The starting design is a 120-residue nanobody that rests all three of its CDR loops against a DUF2513 domain-containing protein from Pseudoramibacter.

Target sequence: MKLNNDCVRDILLCIEGLSFGQTLEIPDLLNAYPQYSEDELTYTCLKLSEANLIECQIYTYINMSVPGISRIMDLTSEGHQFINKIRDKTVWAKIKSKLPEAVINSIPALIQAINSLAMK

Starting nanobody: QVQLQESGGGLVQAGGSLRLSCAASGSKVGVSTLGWYRQAPGKQRELLASIAGGGSTNYADSVKDRFTISRDNAKNTVYLQINSLKPEDTAVYYCNSRYKYSDDEEEEYWGQGTQVTVSS

Folding the sequences together gives this model.
């Protein structure tokens, strides 16, 4: 599945908007952003967790082909730093117009590309 | 359990405006997709506008330039501003709430409706 950078940003913004002690489940994201499928939201959350931008509980049963997410809890410190660079919609639109297509499949590569663009 | 209470309907002259309100209460209403439908006598109920939990909106082409949907999540209330009213807009206006548990499973709730009557 290809990474959707708008889905990345939307999930991060949704988690940032939580009050302390509140959590999300995948259905909450599905209803907040109905343009994304359950699979795309789950995939994106797994990649964000793998890149250490969010904290979530992941579960696996013997018969599962991919991990599930039981709960999405918070942004990490890295997650907060990342969302600060892309929160503004006008800034985000400019960043997207300059991203190489080869970057869109990796959260670490996306972070590096955004950091390079922000320094210019 | 979700409860939806419409208000703001009534009699109005052609060219006038009304603001319909729908107070929502119950589980998950803060992230649910809220919408407005209408049904004229002898016609099918039609979607006018919807607003997702994340704020994205959708409008029927027939009302796109005259109607505006908005929500206030602090009050769990969805609004429909209806401008430049025509006699053809005479109908019962219904509030709707939808919550998806997955791509294939959702719950739907309806309000009792509020009458809008447009005189020439």

Numbering runs sequentially along each chain, without an antibody scheme, and every replacement is in the nanobody. In CDR1, Lys28 forms a salt bridge with target Asp28. In CDR2, Ala52 lies against target Pro34, and Gly54 shares a backbone hydrogen bond with target Ala32. CDR3 meets target Pro27, Asp28, Leu30, Asn31 and Glu38 through Tyr99, Lys100 and Asp103.

All structures and binding effects here are computed, and await experimental testing. Each mutant is built on and compared with the template, the best design so far.

## Mutant 1: positions 28 and 31

Lys28→Glu changes the salt-bridge partner of target Asp28, and Val31→Asn changes a residue that grazes target Asp28, Asn31 and Ala32. The pair is predicted to impair binding. No reliable pose emerges; repulsion between the new glutamate and target Asp28 may contribute.

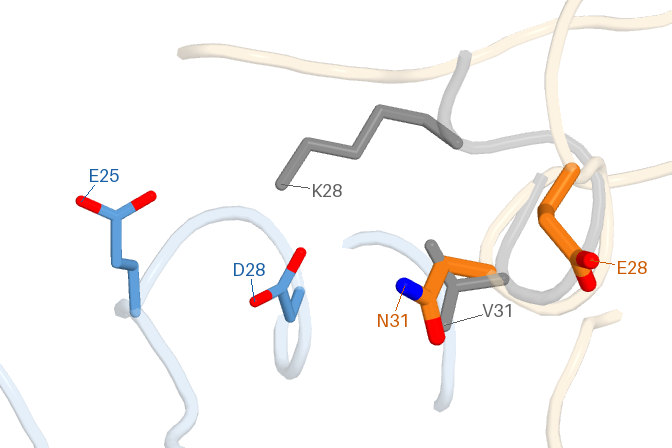
Lys28→Glu and Val31→Asn overlaid on the template pose near target Glu25 and Asp28, with old side chains gray, new ones orange and target residues blue. Each close-up shows one of several predicted models, with close polar atoms joined by dashes; the text goes by what most predictions agree on, which may be fewer bonds.

## Mutant 2: positions 98 and 99

Arg98→Gly removes a side chain that brushes target Asn31. Tyr99→Arg replaces a ring that lies against target Pro27 and Asn31 and hydrogen-bonds to Asp28. The modelled interface deteriorates. Its geometry is uncertain, but lost ring packing or a more flexible CDR3 could be responsible.

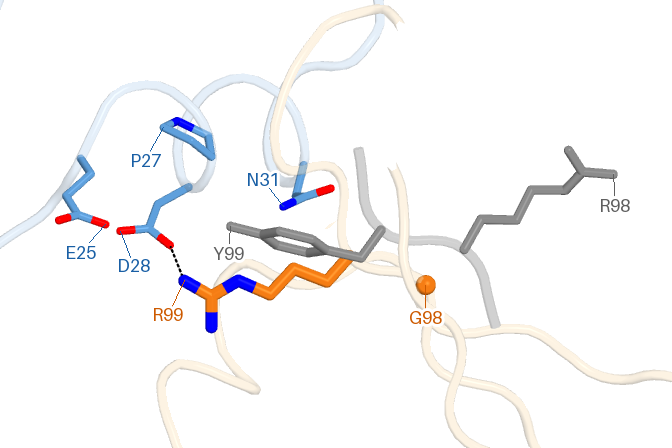
Arg98→Gly and Tyr99→Arg near target Pro27, Asp28 and Asn31.

## Mutant 3: positions 31 and 54

Val31→Phe enlarges a marginal contact, while Gly54→Asn adds a side chain where the backbone bonds to target Ala32. Together they are expected to help, and this mutant becomes the template. Phe31 reaches target Leu24 and Asp28; Asn54 bonds to the Ala32 backbone and lies against Ala32 and Tyr33. Either could supply the gain by covering more surface.

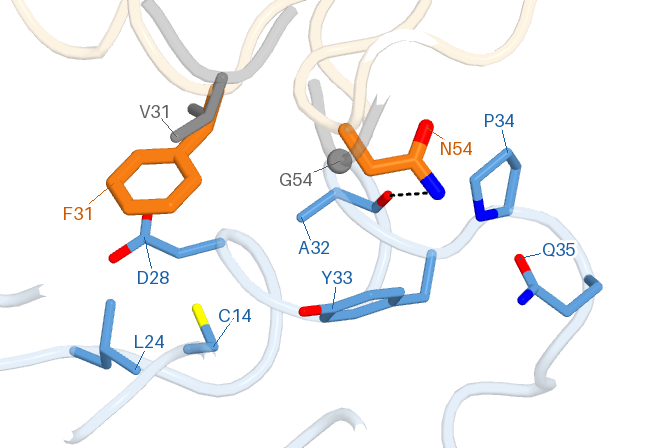
Val31→Phe and Gly54→Asn near target Leu24, Asp28, Ala32 and Tyr33.

## Mutant 4: positions 31 and 53

Phe31→Lys replaces the ring against target Leu24 and Asp28, and Gly53→Glu alters a residue that just reaches target Asn31. The pair is predicted to impair binding severely. The nanobody cannot be placed reliably, perhaps because charge suits the greasy Leu24 patch poorly or glutamate crowds the interface.

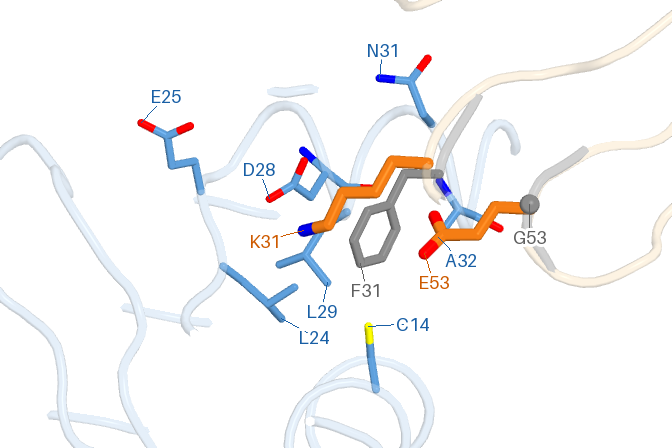
Phe31→Lys and Gly53→Glu overlaid on the template pose near target Leu24, Asp28 and Asn31.

## Mutant 5: positions 31 and 99

Phe31→Tyr adds a hydroxyl to the ring against target Leu24 and Asp28. Tyr99→Phe removes one from the residue that hydrogen-bonds to the Asp28 side chain and backbone. The modelled interface deteriorates. Both rings keep their packing partners, but the bonds to Asp28 vanish, suggesting that the Tyr99 hydroxyl matters.

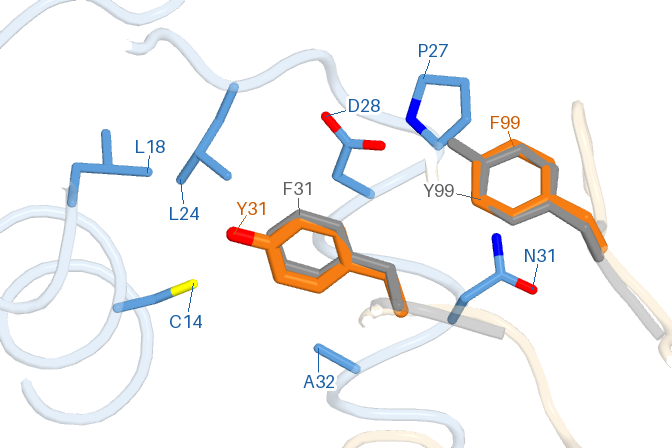
Phe31→Tyr and Tyr99→Phe near target Leu24, Pro27, Asp28 and Asn31.

## Mutant 6: positions 99 and 103

Tyr99→Leu removes the ring and hydroxyl that engage target Pro27, Asp28 and Asn31. Asp103→Ser shortens a residue that hydrogen-bonds to target Glu38 despite their like charges. The combination is expected to hurt greatly. No dependable pose remains; losing the tyrosine is a plausible cause, though serine may share the blame.

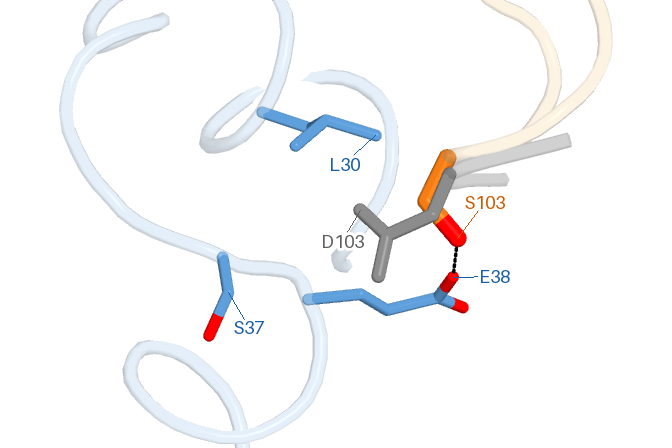
Asp103→Ser near target Leu30, Ser37 and Glu38.

## Mutant 7: positions 31 and 103

Phe31→Ile puts a branched chain in place of the ring on target Leu24 and Asp28, and Asp103→Pro changes the residue bonded to target Glu38. Predicted binding is sharply impaired. The docking is unresolved, but isoleucine has less reach, and proline, which lacks a backbone NH, could distort CDR3.

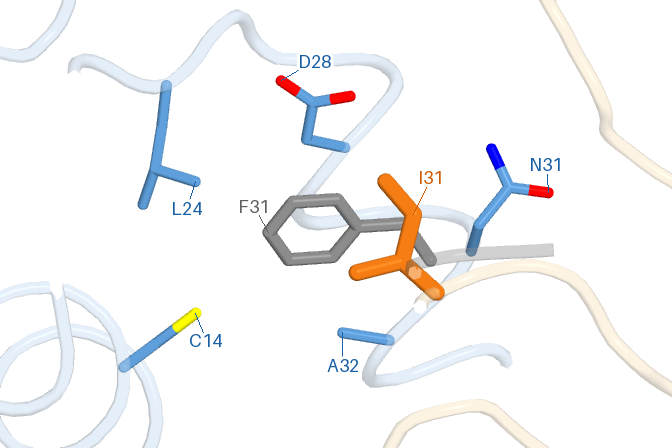
Phe31→Ile near target Cys14, Leu24 and Asp28.

## Mutant 8: positions 31 and 54

Phe31→His makes the ring on target Leu24 and Asp28 smaller and more polar. Asn54→Ser shortens the residue against target Ala32 and Tyr33. The pair is expected to hurt. Ser54 preserves the contacts of asparagine, whereas His31 keeps Asp28 but loses Leu24, pointing to poorer hydrophobic packing.

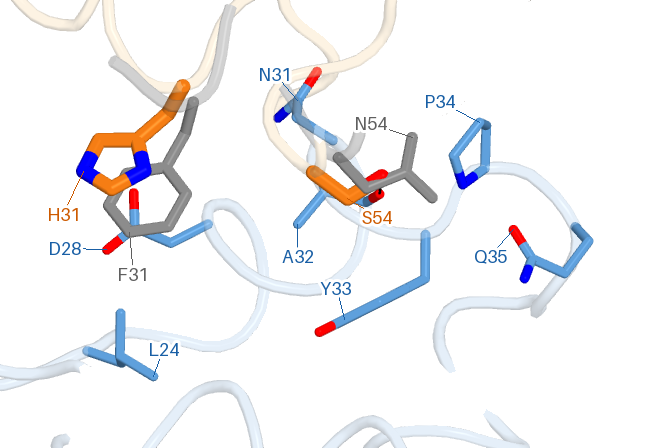
Phe31→His and Asn54→Ser near target Leu24, Asp28, Ala32 and Tyr33.

## Mutant 9: position 56

Ser56→Leu alters a CDR2 residue with no persistent target contact. Predicted binding is essentially unchanged, and the template stays. Leucine finds no partner either, probably because it lies outside the interface.

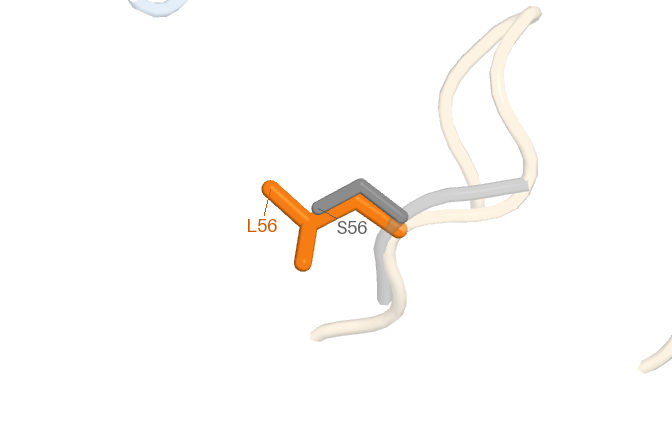
Ser56→Leu, with no target residue close enough to draw.

## Mutant 10: position 54

Asn54→Leu replaces an amide that bonds to the backbone of target Ala32 and rests against Ala32 and Tyr33. The modelled interface improves, making this the template. Leucine gives up the hydrogen bond but keeps both packing partners. Phe31 also gains contact with Ala32, while Asp103 loses a backbone bond to target Glu38. Nonpolar packing around Ala32 apparently outweighs the lost bonds.

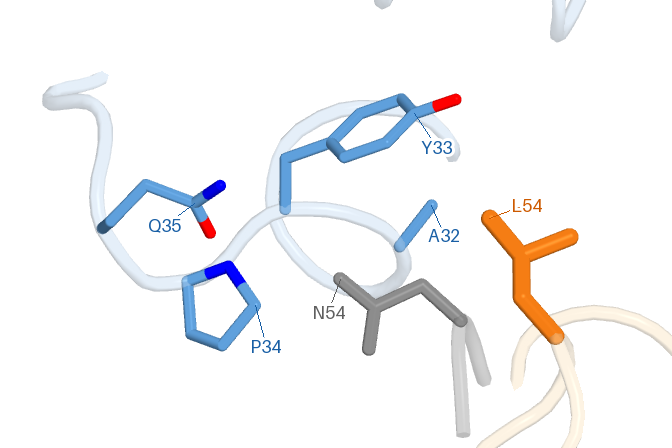
Asn54→Leu near target Ala32, Tyr33 and Pro34.

## Mutant 11: positions 31 and 54

Phe31→Leu replaces a ring that now touches target Cys14, Leu24, Asp28 and Ala32, and Leu54→Val shortens the side chain on target Ala32 and Tyr33. These replacements are predicted to impair binding greatly. No trustworthy pose is found. Both residues remain nonpolar, so shape probably matters as well as hydrophobicity.

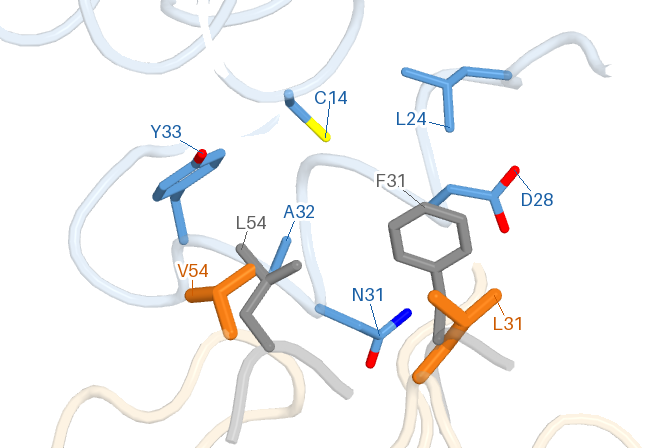
Phe31→Leu and Leu54→Val near target Cys14, Leu24, Ala32 and Tyr33.

## Mutant 12: position 102

Ser102→Ile enlarges a residue that skims target Leu30 and Glu38. The replacement is expected to hurt. Isoleucine meets target Ile26, Pro27 and Glu38, and Ala52 regains target Pro34. However, Phe31 loses target Cys14 and Ala32, and Lys100 loses target Leu30. The added bulk seems to shift the nanobody at the expense of better contacts.

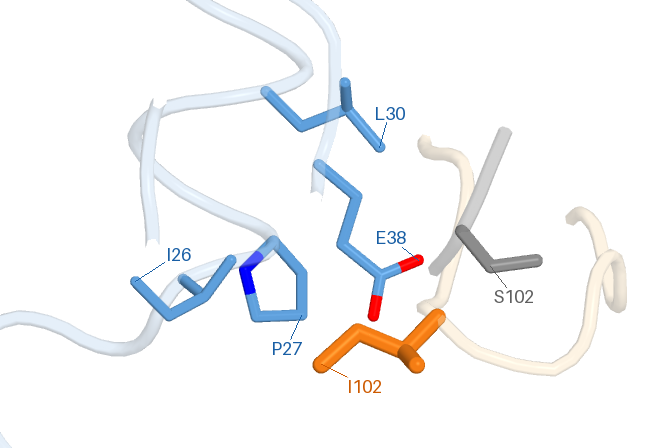
Ser102→Ile near target Ile26, Pro27, Leu30 and Glu38.

## Mutant 13: position 103

Asp103→His removes a carboxylate that lies against target Ser37 and Glu38, bonding to the Glu38 backbone while close to its negative charge. The modelled interface deteriorates. Histidine makes no lasting contact, so in this template, relief from repulsion may not repay the lost interactions.

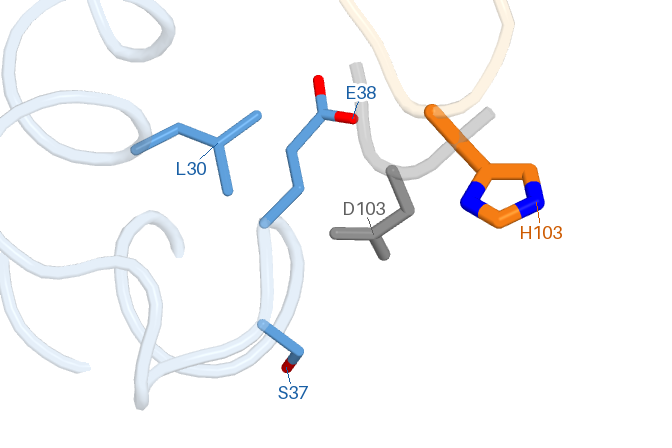
Asp103→His near target Ser37 and Glu38.

## Mutant 14: positions 31 and 103

Phe31→Leu changes the ring spanning target Cys14, Leu24, Asp28 and Ala32, while Asp103→Gln neutralizes the residue beside target Ser37 and Glu38. A large loss of binding is predicted. Glutamine still hydrogen-bonds to Glu38, but Leu31 retains only Asp28, and Lys28 loses a salt bridge that the template makes with target Glu25. A loosened CDR1 is the likelier explanation.

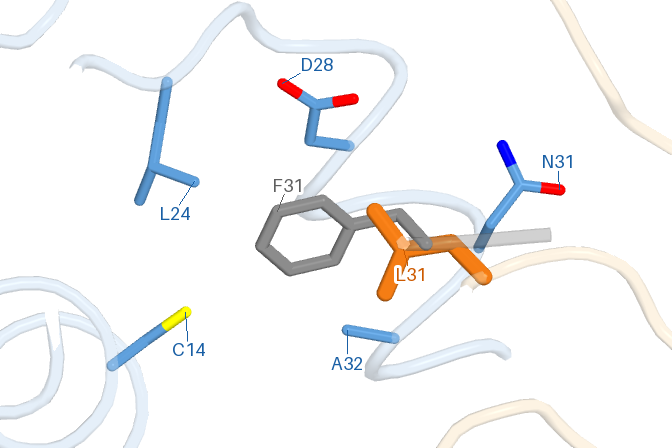
Phe31→Leu near target Cys14, Leu24, Asp28 and Ala32.

## Mutant 15: position 101

Tyr101→Phe removes the hydroxyl from a ring in glancing contact with target Pro27, Leu30 and Glu38. The modelled interface is about as good as before, and the template is retained. The same faint contacts persist, suggesting that this hydroxyl contributes little.

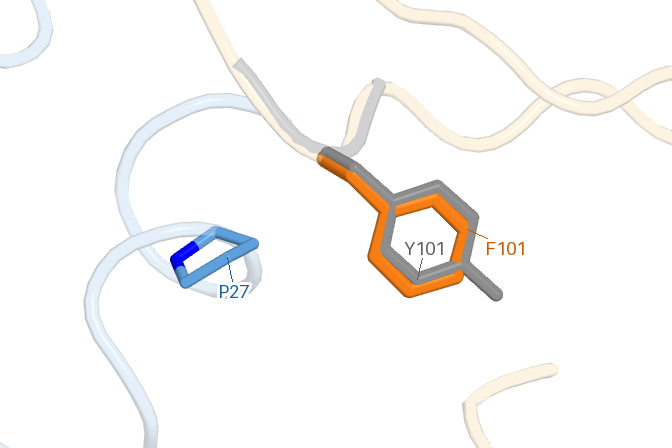
Tyr101→Phe near target Pro27.

## Mutant 16: positions 54 and 103

Leu54→Gly removes the side chain on target Ala32 and Tyr33, and Asp103→Arg reverses the charge beside target Ser37 and Glu38. The pair is predicted to improve binding and is carried forward. Gly54 and Phe31 both form backbone-to-backbone hydrogen bonds with Ala32, and Ala52 settles against target Pro34. Phe31 no longer packs against Ala32, nor Lys100 against target Leu30.

Arg103, like histidine, has no stable partner, so its contacts do not explain the gain. Closer backbone pairing or a better charge match to this acidic surface could each contribute.

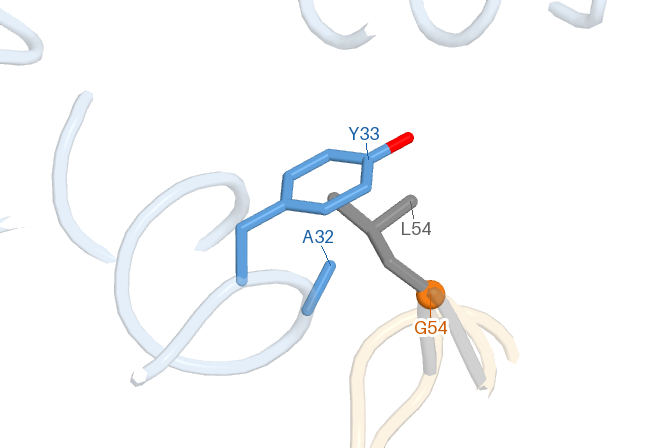
Leu54→Gly near target Ala32 and Tyr33, with the previous template overlaid on the new pose.

## Mutant 17: positions 100 and 101

Lys100→Phe changes a residue whose backbone bonds to target Asn31, and Tyr101→Leu changes one that grazes target Pro27. The combination is expected to hurt. The backbone bond survives, while Leu101 drifts out of contact. This small difference hardly explains the outcome; losing a positive charge may also matter.

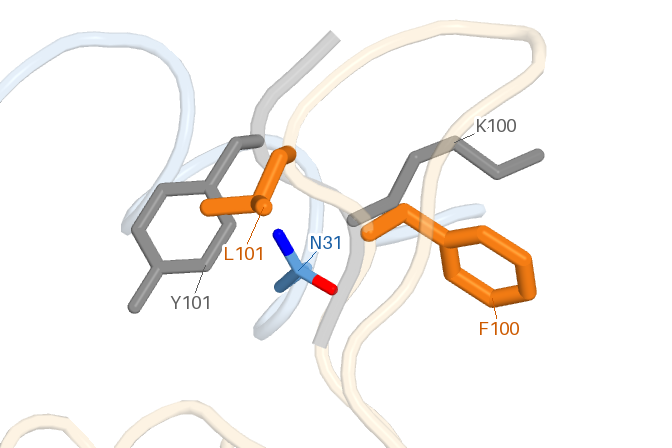
Lys100→Phe and Tyr101→Leu near target Asn31.

## The resulting design

Mutant 16 is the best overall: QVQLQESGGGLVQAGGSLRLSCAASGSKVGFSTLGWYRQAPGKQRELLASIAGGGSTNYADSVKDRFTISRDNAKNTVYLQINSLKPEDTAVYYCNSRYKYSRDEEEEYWGQGTQVTVSS

With glycine restored at position 54, it differs from the start only by Val31→Phe and Asp103→Arg. It is predicted to bind far better, although confidence in the modelled interface is moderate.

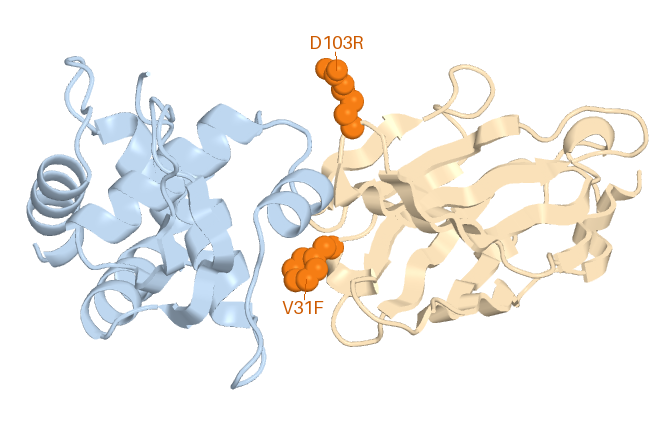
The final complex, with the target pale blue, the nanobody pale orange and side chains that differ from the start as orange spheres.

The predictions favor a binder that grips the target's helical Pro27, Asp28, Asn31 and Ala32 together with the neighboring loops. They favor phenylalanine at binder position 31, against target Cys14, Leu24 and Asp28, and tyrosine at 99, with its ring on target Pro27 and Asn31 and its hydroxyl toward Asp28. Lys28 supplies a positive charge for target Glu25 and Asp28. Every mutant that replaces Phe31, Tyr99 or Lys28 fares worse, though each carries a second replacement.

Backbone hydrogen bonds complete the modelled site, from binder positions 31 and 54 to target Ala32 and from Lys100 to target Asn31, with Ala52 resting on target Pro34. At 54, leucine is preferred to asparagine, while glycine paired with Arg103 does best. Leucine at 56 and phenylalanine at 101 make little difference. The predictions argue against an acidic residue at 28, smaller or more polar substitutes for Phe31, loss of the Tyr99 hydroxyl, isoleucine at 102 and histidine at 103.